A binder for this site on a MerR family transcriptional regulator from Coriobacteriales must cover a long, partly hydrophobic surface while accommodating the charged side chains scattered along it. Burying nonpolar groups is favorable, but stripping water from a charge is costly unless it finds a partner. All structures and binding changes here are computed, and none is confirmed by measurement.

Target sequence: MSTLAGVSVRTLRLYDEWWLLMPKRAENGYRIYTEEDAERLQEILLWRACGMPLVRMGELLDENGMDEKEALEEQIAMFEEREQAQHEARKCAERTFGALKKGREIGT

Starting binder, a two-helix miniprotein: SKKKKKLKKEFRKKNSPYVKKLLKVLNKAAASAADDDDDDDDDDEILEKFLKENADVFSKMLKNFKKFLKKLVKAQ

A model of the two together, with the target as the first chain:
């Protein structure tokens, strides 16, 4: 949910600098995105939501990157681990929230 | 392979409406950020609003993406 709230103009500039998403430039210097660029960004956001590190995304977004069975199985396994980790983190946050509500002063 | 191309085409078709909306917002935000100060919070508001307004659509796309990945593995 809040994961997508971190996509900003600064994020788009970072993706350009990392050669991950490189839009064309107009004569006045600002970026012009194409439909292909928007598709690529949407794929970046989906992989990011699955927990894919940025360093690996370049390989996967290339035309043949999703054709390799082993690489794809690794990504699915990482996704499943991330879901389990998110579930455990939510449980942990619920315990922490309960402790804060009960005490208001954490035992200092 | 033909199976992989068909699966990719189907996935892209499902995402096309979101991608078209995202494209409009990207170019609007990019035009706002052409000045020297690229860290302006006002410029980020446009993209942030789009993402919040379309969070339900993105959640559905994420579910479809997960199914697509599993189908792609099976097709290999």
């Amino acid at each position: 949910m809040s994961t997508l709230a971190g996509v900003s103009v600064r994020t788009l500039r970072l993706y350009d600098e990392w050669w991950l998403l490189m839009p064309k430039r107009a004569e006045n210097g600002y970026r012009i995105y194409t439909e292909e660029d928007a598709e690529r960004l949407q794929e970046i956001l989906l992989w990011r939501a699955c927990g894919m590190p940025l360093v690996r995304m370049g390989e996967l977004l290339d035309e043949n990157g999703m054709d390799e069975k082993e690489a794809l199985e690794e990504q699915i396994a990482m996704f499943e681990e991330r879901e389990q980790a998110q579930h455990e983190a939510r449980k942990c946050a619920e315990r922490t929230f309960g402790a804060l509500k009960k005490g208001r002063e954490i035992g200092t | 392979s033909k199976k992989k191309k068909k699966l990719k085409k189907e996935f892209r078709k499902k995402n096309s409406p979101y991608v078209k909306k995202l494209l409009k917002v990207l170019n609007k935000a990019a035009a706002s950020a052409a000045d020297d100060d690229d860290d302006d919070d006002d410029d980020d508001e446009i993209l942030e609003k789009f993402l919040k307004e379309n969070a339900d659509v993105f959640s559905k796309m994420l579910k479809n993406f997960k199914k697509f990945l599993k189908k792609l593995v099976k097709a290999q």

Edited positions are the binder's, and labels such as L46 denote target residues unless marked otherwise. The starting binder is the first lead.

The first mutant changes K to R at position 20, L to N at 23 and K to D at 70. Originally, position 20 grazes E35, 23 lies against Y33, T34, E35 and A38, and 70 rests on I76. Predicted affinity falls sharply, and no reliable pose emerges. A polar group at 23 or an acid near the target's glutamates may be responsible.

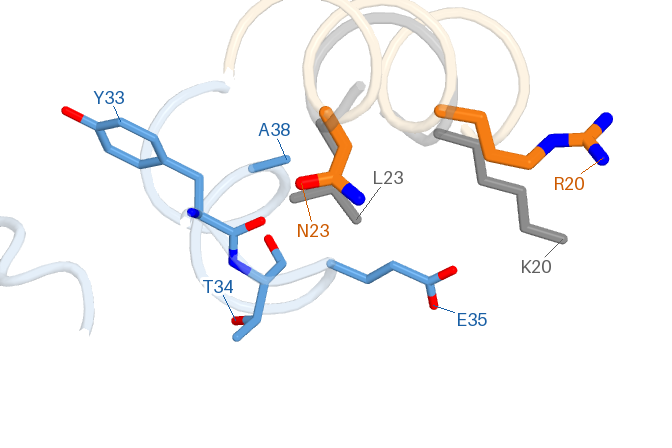
L to N at 23 and K to R at 20 near Y33, T34, E35 and A38, with old side chains gray, new ones orange and target residues blue. Each close-up shows one of several predicted models, with close polar atoms joined by dashes; the text follows the consensus of the predictions, so the two can differ.

Next come N to T at position 15, which brushes L46, and K to G at 66, which touches F79 and forms a salt bridge with E83. Predicted affinity is essentially unchanged, and neither edit is kept. Threonine finds no steady partner and glycine only grazes F79, so the salt bridge appears dispensable.

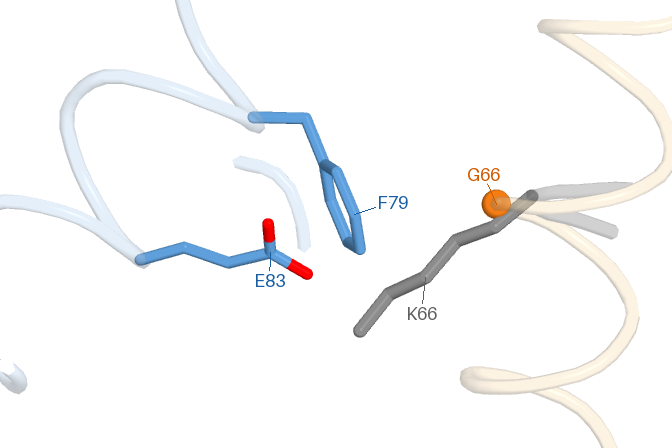
K to G at 66, with F79 and E83.

The third mutant pairs A to N at position 31, lightly touching Y30, with L to M at 69, packed against W47 and I76. The modelled interaction holds level, and the lead stays. Asparagine still skims Y30, while methionine keeps leucine's partners and adds L72, suggesting that either nonpolar chain serves.

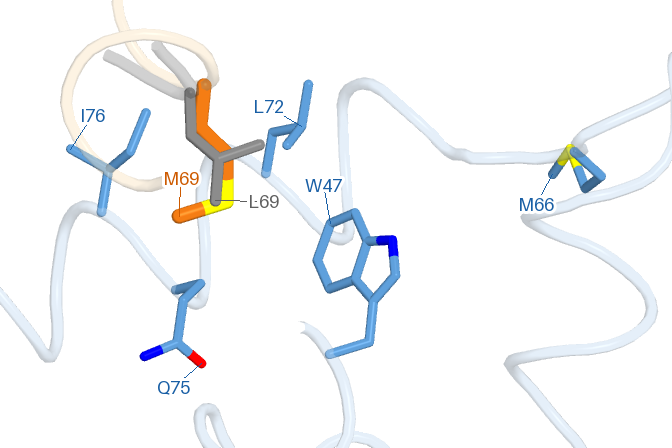
L to M at 69, with W47, L72 and I76.

Another changes A to E at position 34, L to V at 47 and F to I at 58. The alanine touches Y30, the leucine V7 and S8, and the phenylalanine L4, L45, L46 and A49. The modelled interface deteriorates severely, leaving no dependable pose. Smaller, beta-branched side chains may pack poorly and destabilize the helix, though no edit is isolated.

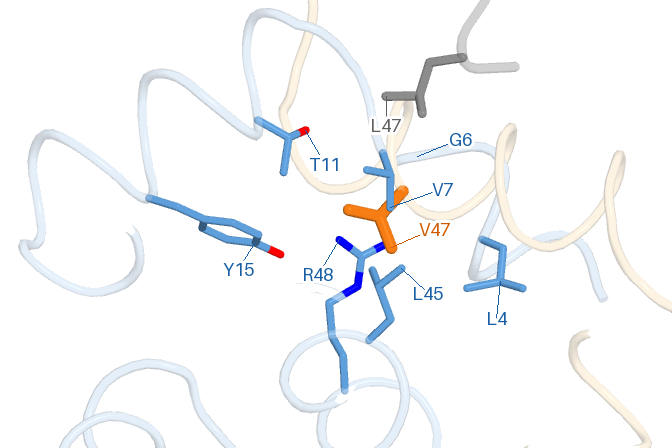
L to V at 47, overlaid on the lead's pose near L4, V7 and L45.

The fifth mutant carries L to F at position 51, which contacts V7, and L to Q at 62, which contacts L46 and A49. Predicted affinity rises, and this becomes the current lead. Phenylalanine spreads across A5, G6, V7 and L45, while glutamine retains only A49. The ring's broader coverage is the likelier cause, although the edits arrive together.

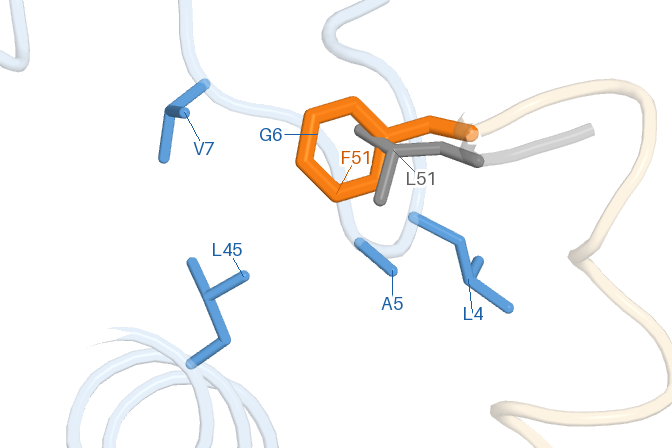
L to F at 51, with A5, G6, V7 and L45.

On this background, L to A at position 23 shortens the side chain lying on Y33, T34, E35 and A38, and K to L at 52 alters one with no steady contact. Predicted binding is about the same, and neither edit is retained. Alanine reaches only E35, but binder L22 now meets A38, perhaps compensating.

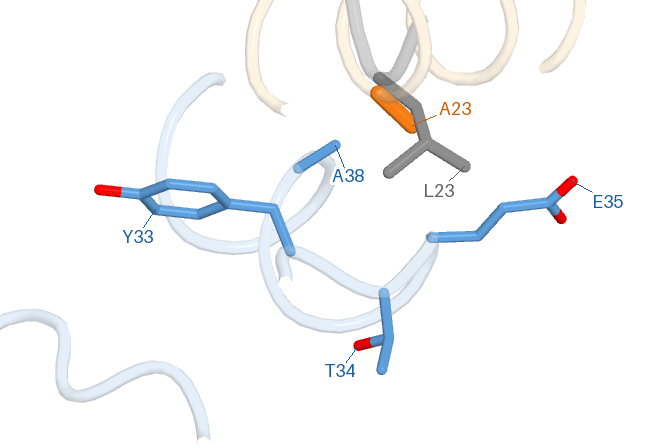
L to A at 23, with Y33, T34, E35 and A38.

The seventh mutant combines D to E at position 44 with F to L at 51. The aspartate touches S8 and hydrogen-bonds to the V9 backbone, and the ring covers A5 through V7 and L45. The modelled interaction gets much weaker. Glutamate touches V9 without the hydrogen bond, and leucine merely brushes L4. Either loss could matter.

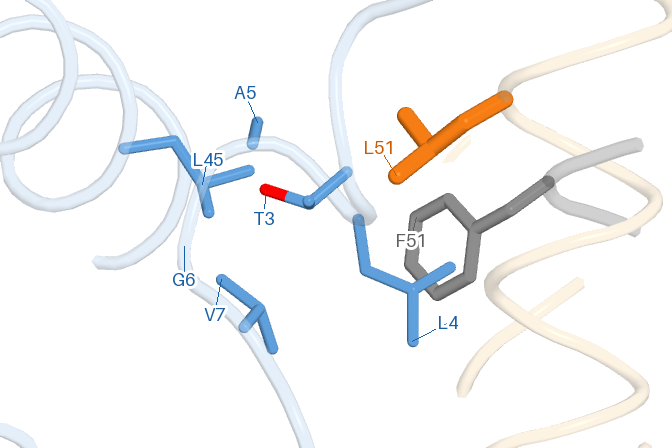
F to L at 51, with L4, A5, G6, V7 and L45.

F to L at position 51 is then combined with N to H at 27 and L to K at 47. The asparagine hydrogen-bonds to the Y33 backbone, and the leucine at 47 rests on S8 and V9. Predicted affinity is far lower. The binder shifts: histidine bonds to Y15, lysine meets W18, and position 51 loses steady contact. Replacing several anchors at once probably loosens the original placement.

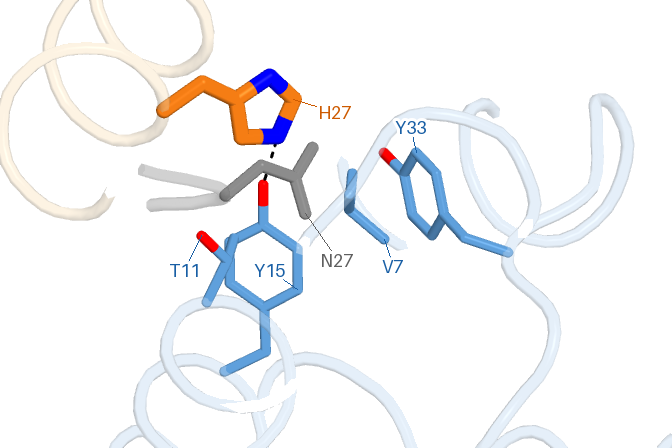
N to H at 27, with the binders overlaid near V7, Y15 and Y33.

The ninth mutant changes S to A at position 16, F to I at 65 and L to Q at 69. The serine grazes E35, the phenylalanine covers L46, W47 and C50, and the leucine meets W47, I76 and F79. The combination is predicted to weaken binding greatly. No credible pose remains, plausibly because the patch around W47 loses its hydrophobic cover.

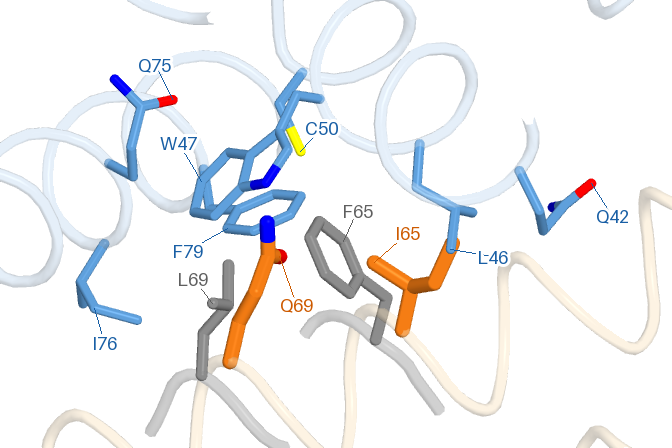
F to I at 65 and L to Q at 69, overlaid on the lead's pose near L46, W47, C50 and I76.

L to A at position 23, facing Y33 through E35 and A38, returns with D to K at 56, which has no steady partner. Predicted affinity scarcely moves, and the current lead stands. Again alanine keeps E35 and binder L22 picks up A38, while binder R12 gains a salt bridge to E39. Bulk at 23 seems unnecessary.

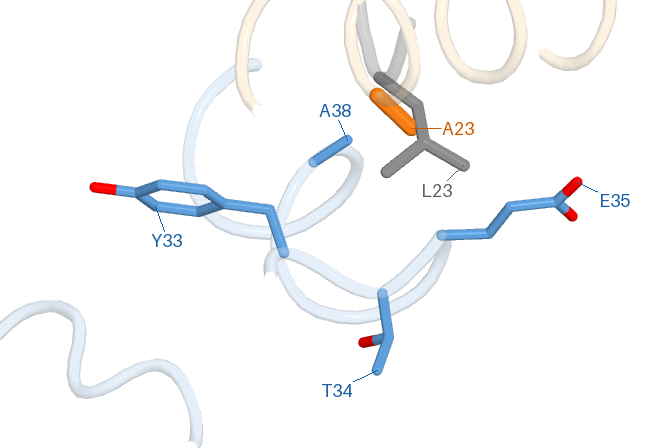
L to A at 23, beside Y33, T34, E35 and A38.

The eleventh mutant makes L to K at position 47, against S8 and V9, and M to Y at 61, against Q42. The modelled interface deteriorates drastically, and the binder cannot be placed reliably. Burying a charge at 47 or crowding at 61 could explain this.

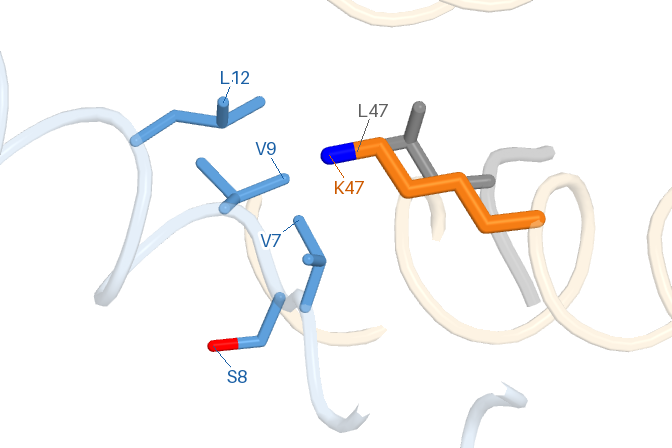
L to K at 47, with V7, S8, V9 and L12.

Next are A to K at position 29, which skims V9, and D to Q at 38, a loop position without steady contact. Predicted affinity falls. Both new side chains reach Y30, the lysine only lightly, in a shifted pose where binder L22 leaves L41 and binder L26 leaves L12 and A38. New polar contacts elsewhere apparently fail to repay that packing.

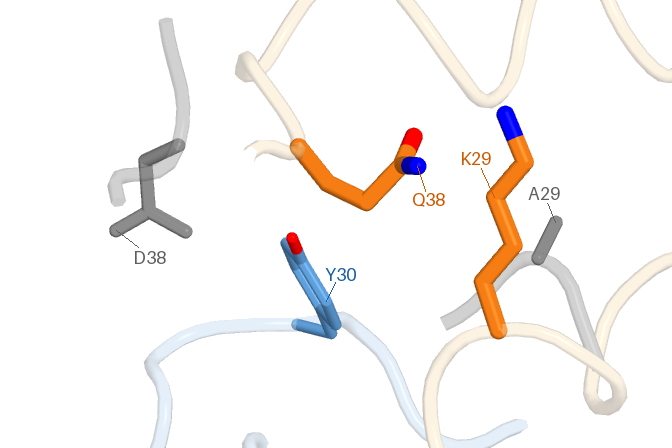
A to K at 29 and D to Q at 38, with the binders overlaid near Y30.

The thirteenth mutant changes D to A at position 43, E to D at 48 and M to L at 61. The aspartate grazes V9, the glutamate has no steady partner, and the methionine lies on Q42. The modelled interface improves, and all three edits enter the current lead. Alanine still grazes V9, and leucine just brushes Q42 and L46. Elsewhere, binder N15 gains a hydrogen bond to Q42 and binder K66 meets C50. The edited residues' own contacts do not explain the gain, which may be indirect.

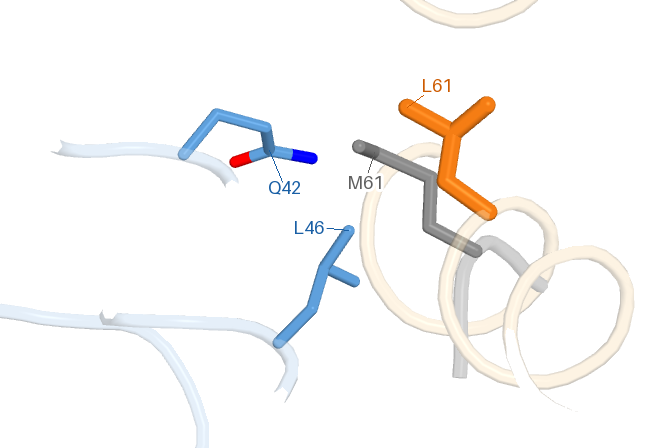
M to L at 61, with Q42 and L46.

D to W at position 44 is then paired with V to Y at 73. The aspartate touches S8 and V9 and bonds to the V9 backbone, while the valine meets L72 and E73. Predicted affinity falls steeply. Tryptophan reaches V9, L12 and R13, and tyrosine adds I76, but the hydrogen bond disappears and binder L26, L47 and F51 each lose some packing. The added bulk probably disturbs the existing fit.

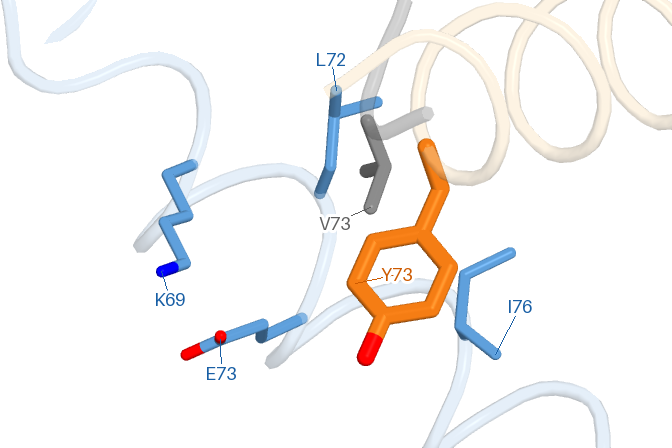
V to Y at 73, with L72, E73 and I76.

The fifteenth mutant carries A to V at position 30, D to T at 37 and A to L at 43. Position 30 sits against R31 and Y33, 37 lacks steady contact, and 43 skims V9. The modelled interaction gets far weaker. In a different pose, valine meets R10, T11 and L14, and leucine meets L14 and Y15. The original arrangement may lack room for the larger side chains.

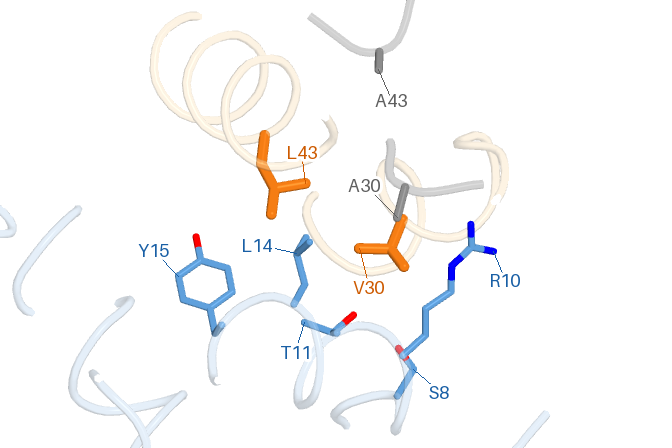
A to V at 30 and A to L at 43, with the binders overlaid near R10, T11, L14 and Y15.

Another mutant changes R to M at position 12, F to L at 51 and L to K at 72. The arginine brushes E39, the ring spans A5 through V7 and L45, and the leucine touches the target's M66 and L72. Predicted affinity is lower. Methionine meets E43 and lysine bonds to the M66 backbone, but leucine at 51 holds only V7. Every mutant that removes this ring fares worse, which suggests it matters, though other edits always accompany its loss.

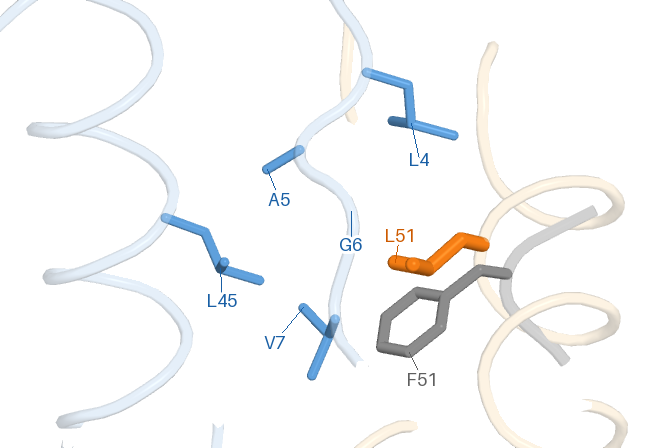
F to L at 51, beside A5, G6, V7 and L45.

The best design is the thirteenth mutant, which has a confidently modelled interface and far higher predicted affinity than the start. It carries D to A at 43, E to D at 48, L to F at 51, M to L at 61 and L to Q at 62.

Final sequence: SKKKKKLKKEFRKKNSPYVKKLLKVLNKAAASAADDDDDDDDADEILDKFFKENADVFSKLQKNFKKFLKKLVKAQ

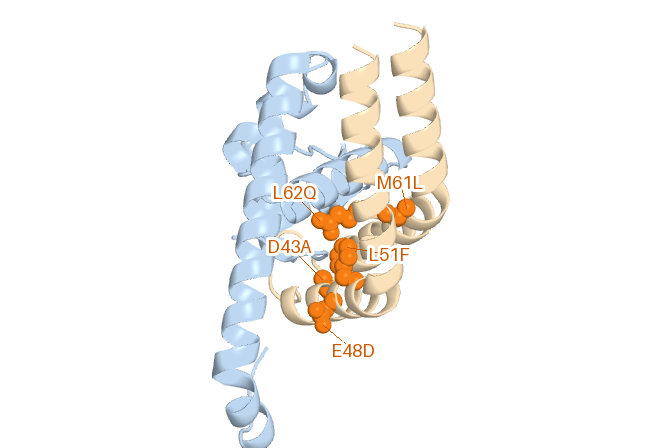
The final complex, with the target pale blue, the binder pale orange and side chains that differ from the start as orange spheres.

The predictions favor hydrophobic coverage from both binder helices. On the second, this means phenylalanine at 51 over A5 through V7 and L45, aromatic rings at 58 and 65 along L45 through C50, leucine at 47, and leucine or methionine at 69 against W47 and I76. On the first, it means leucines at 22 and 26 against L41 and a small residue at 30. Short polar side chains, asparagine at 27 and aspartate at 44, bond to the target's backbone, while 23 tolerates alanine and 66 can forgo its salt bridge.

Because the edits come in groups, these preferences remain inferences. The predictions argue against charge at 47, smaller or polar replacements at the main hydrophobic contacts, and extra bulk at 30 or 44. New contacts appear to offer little when they displace the packing already in place.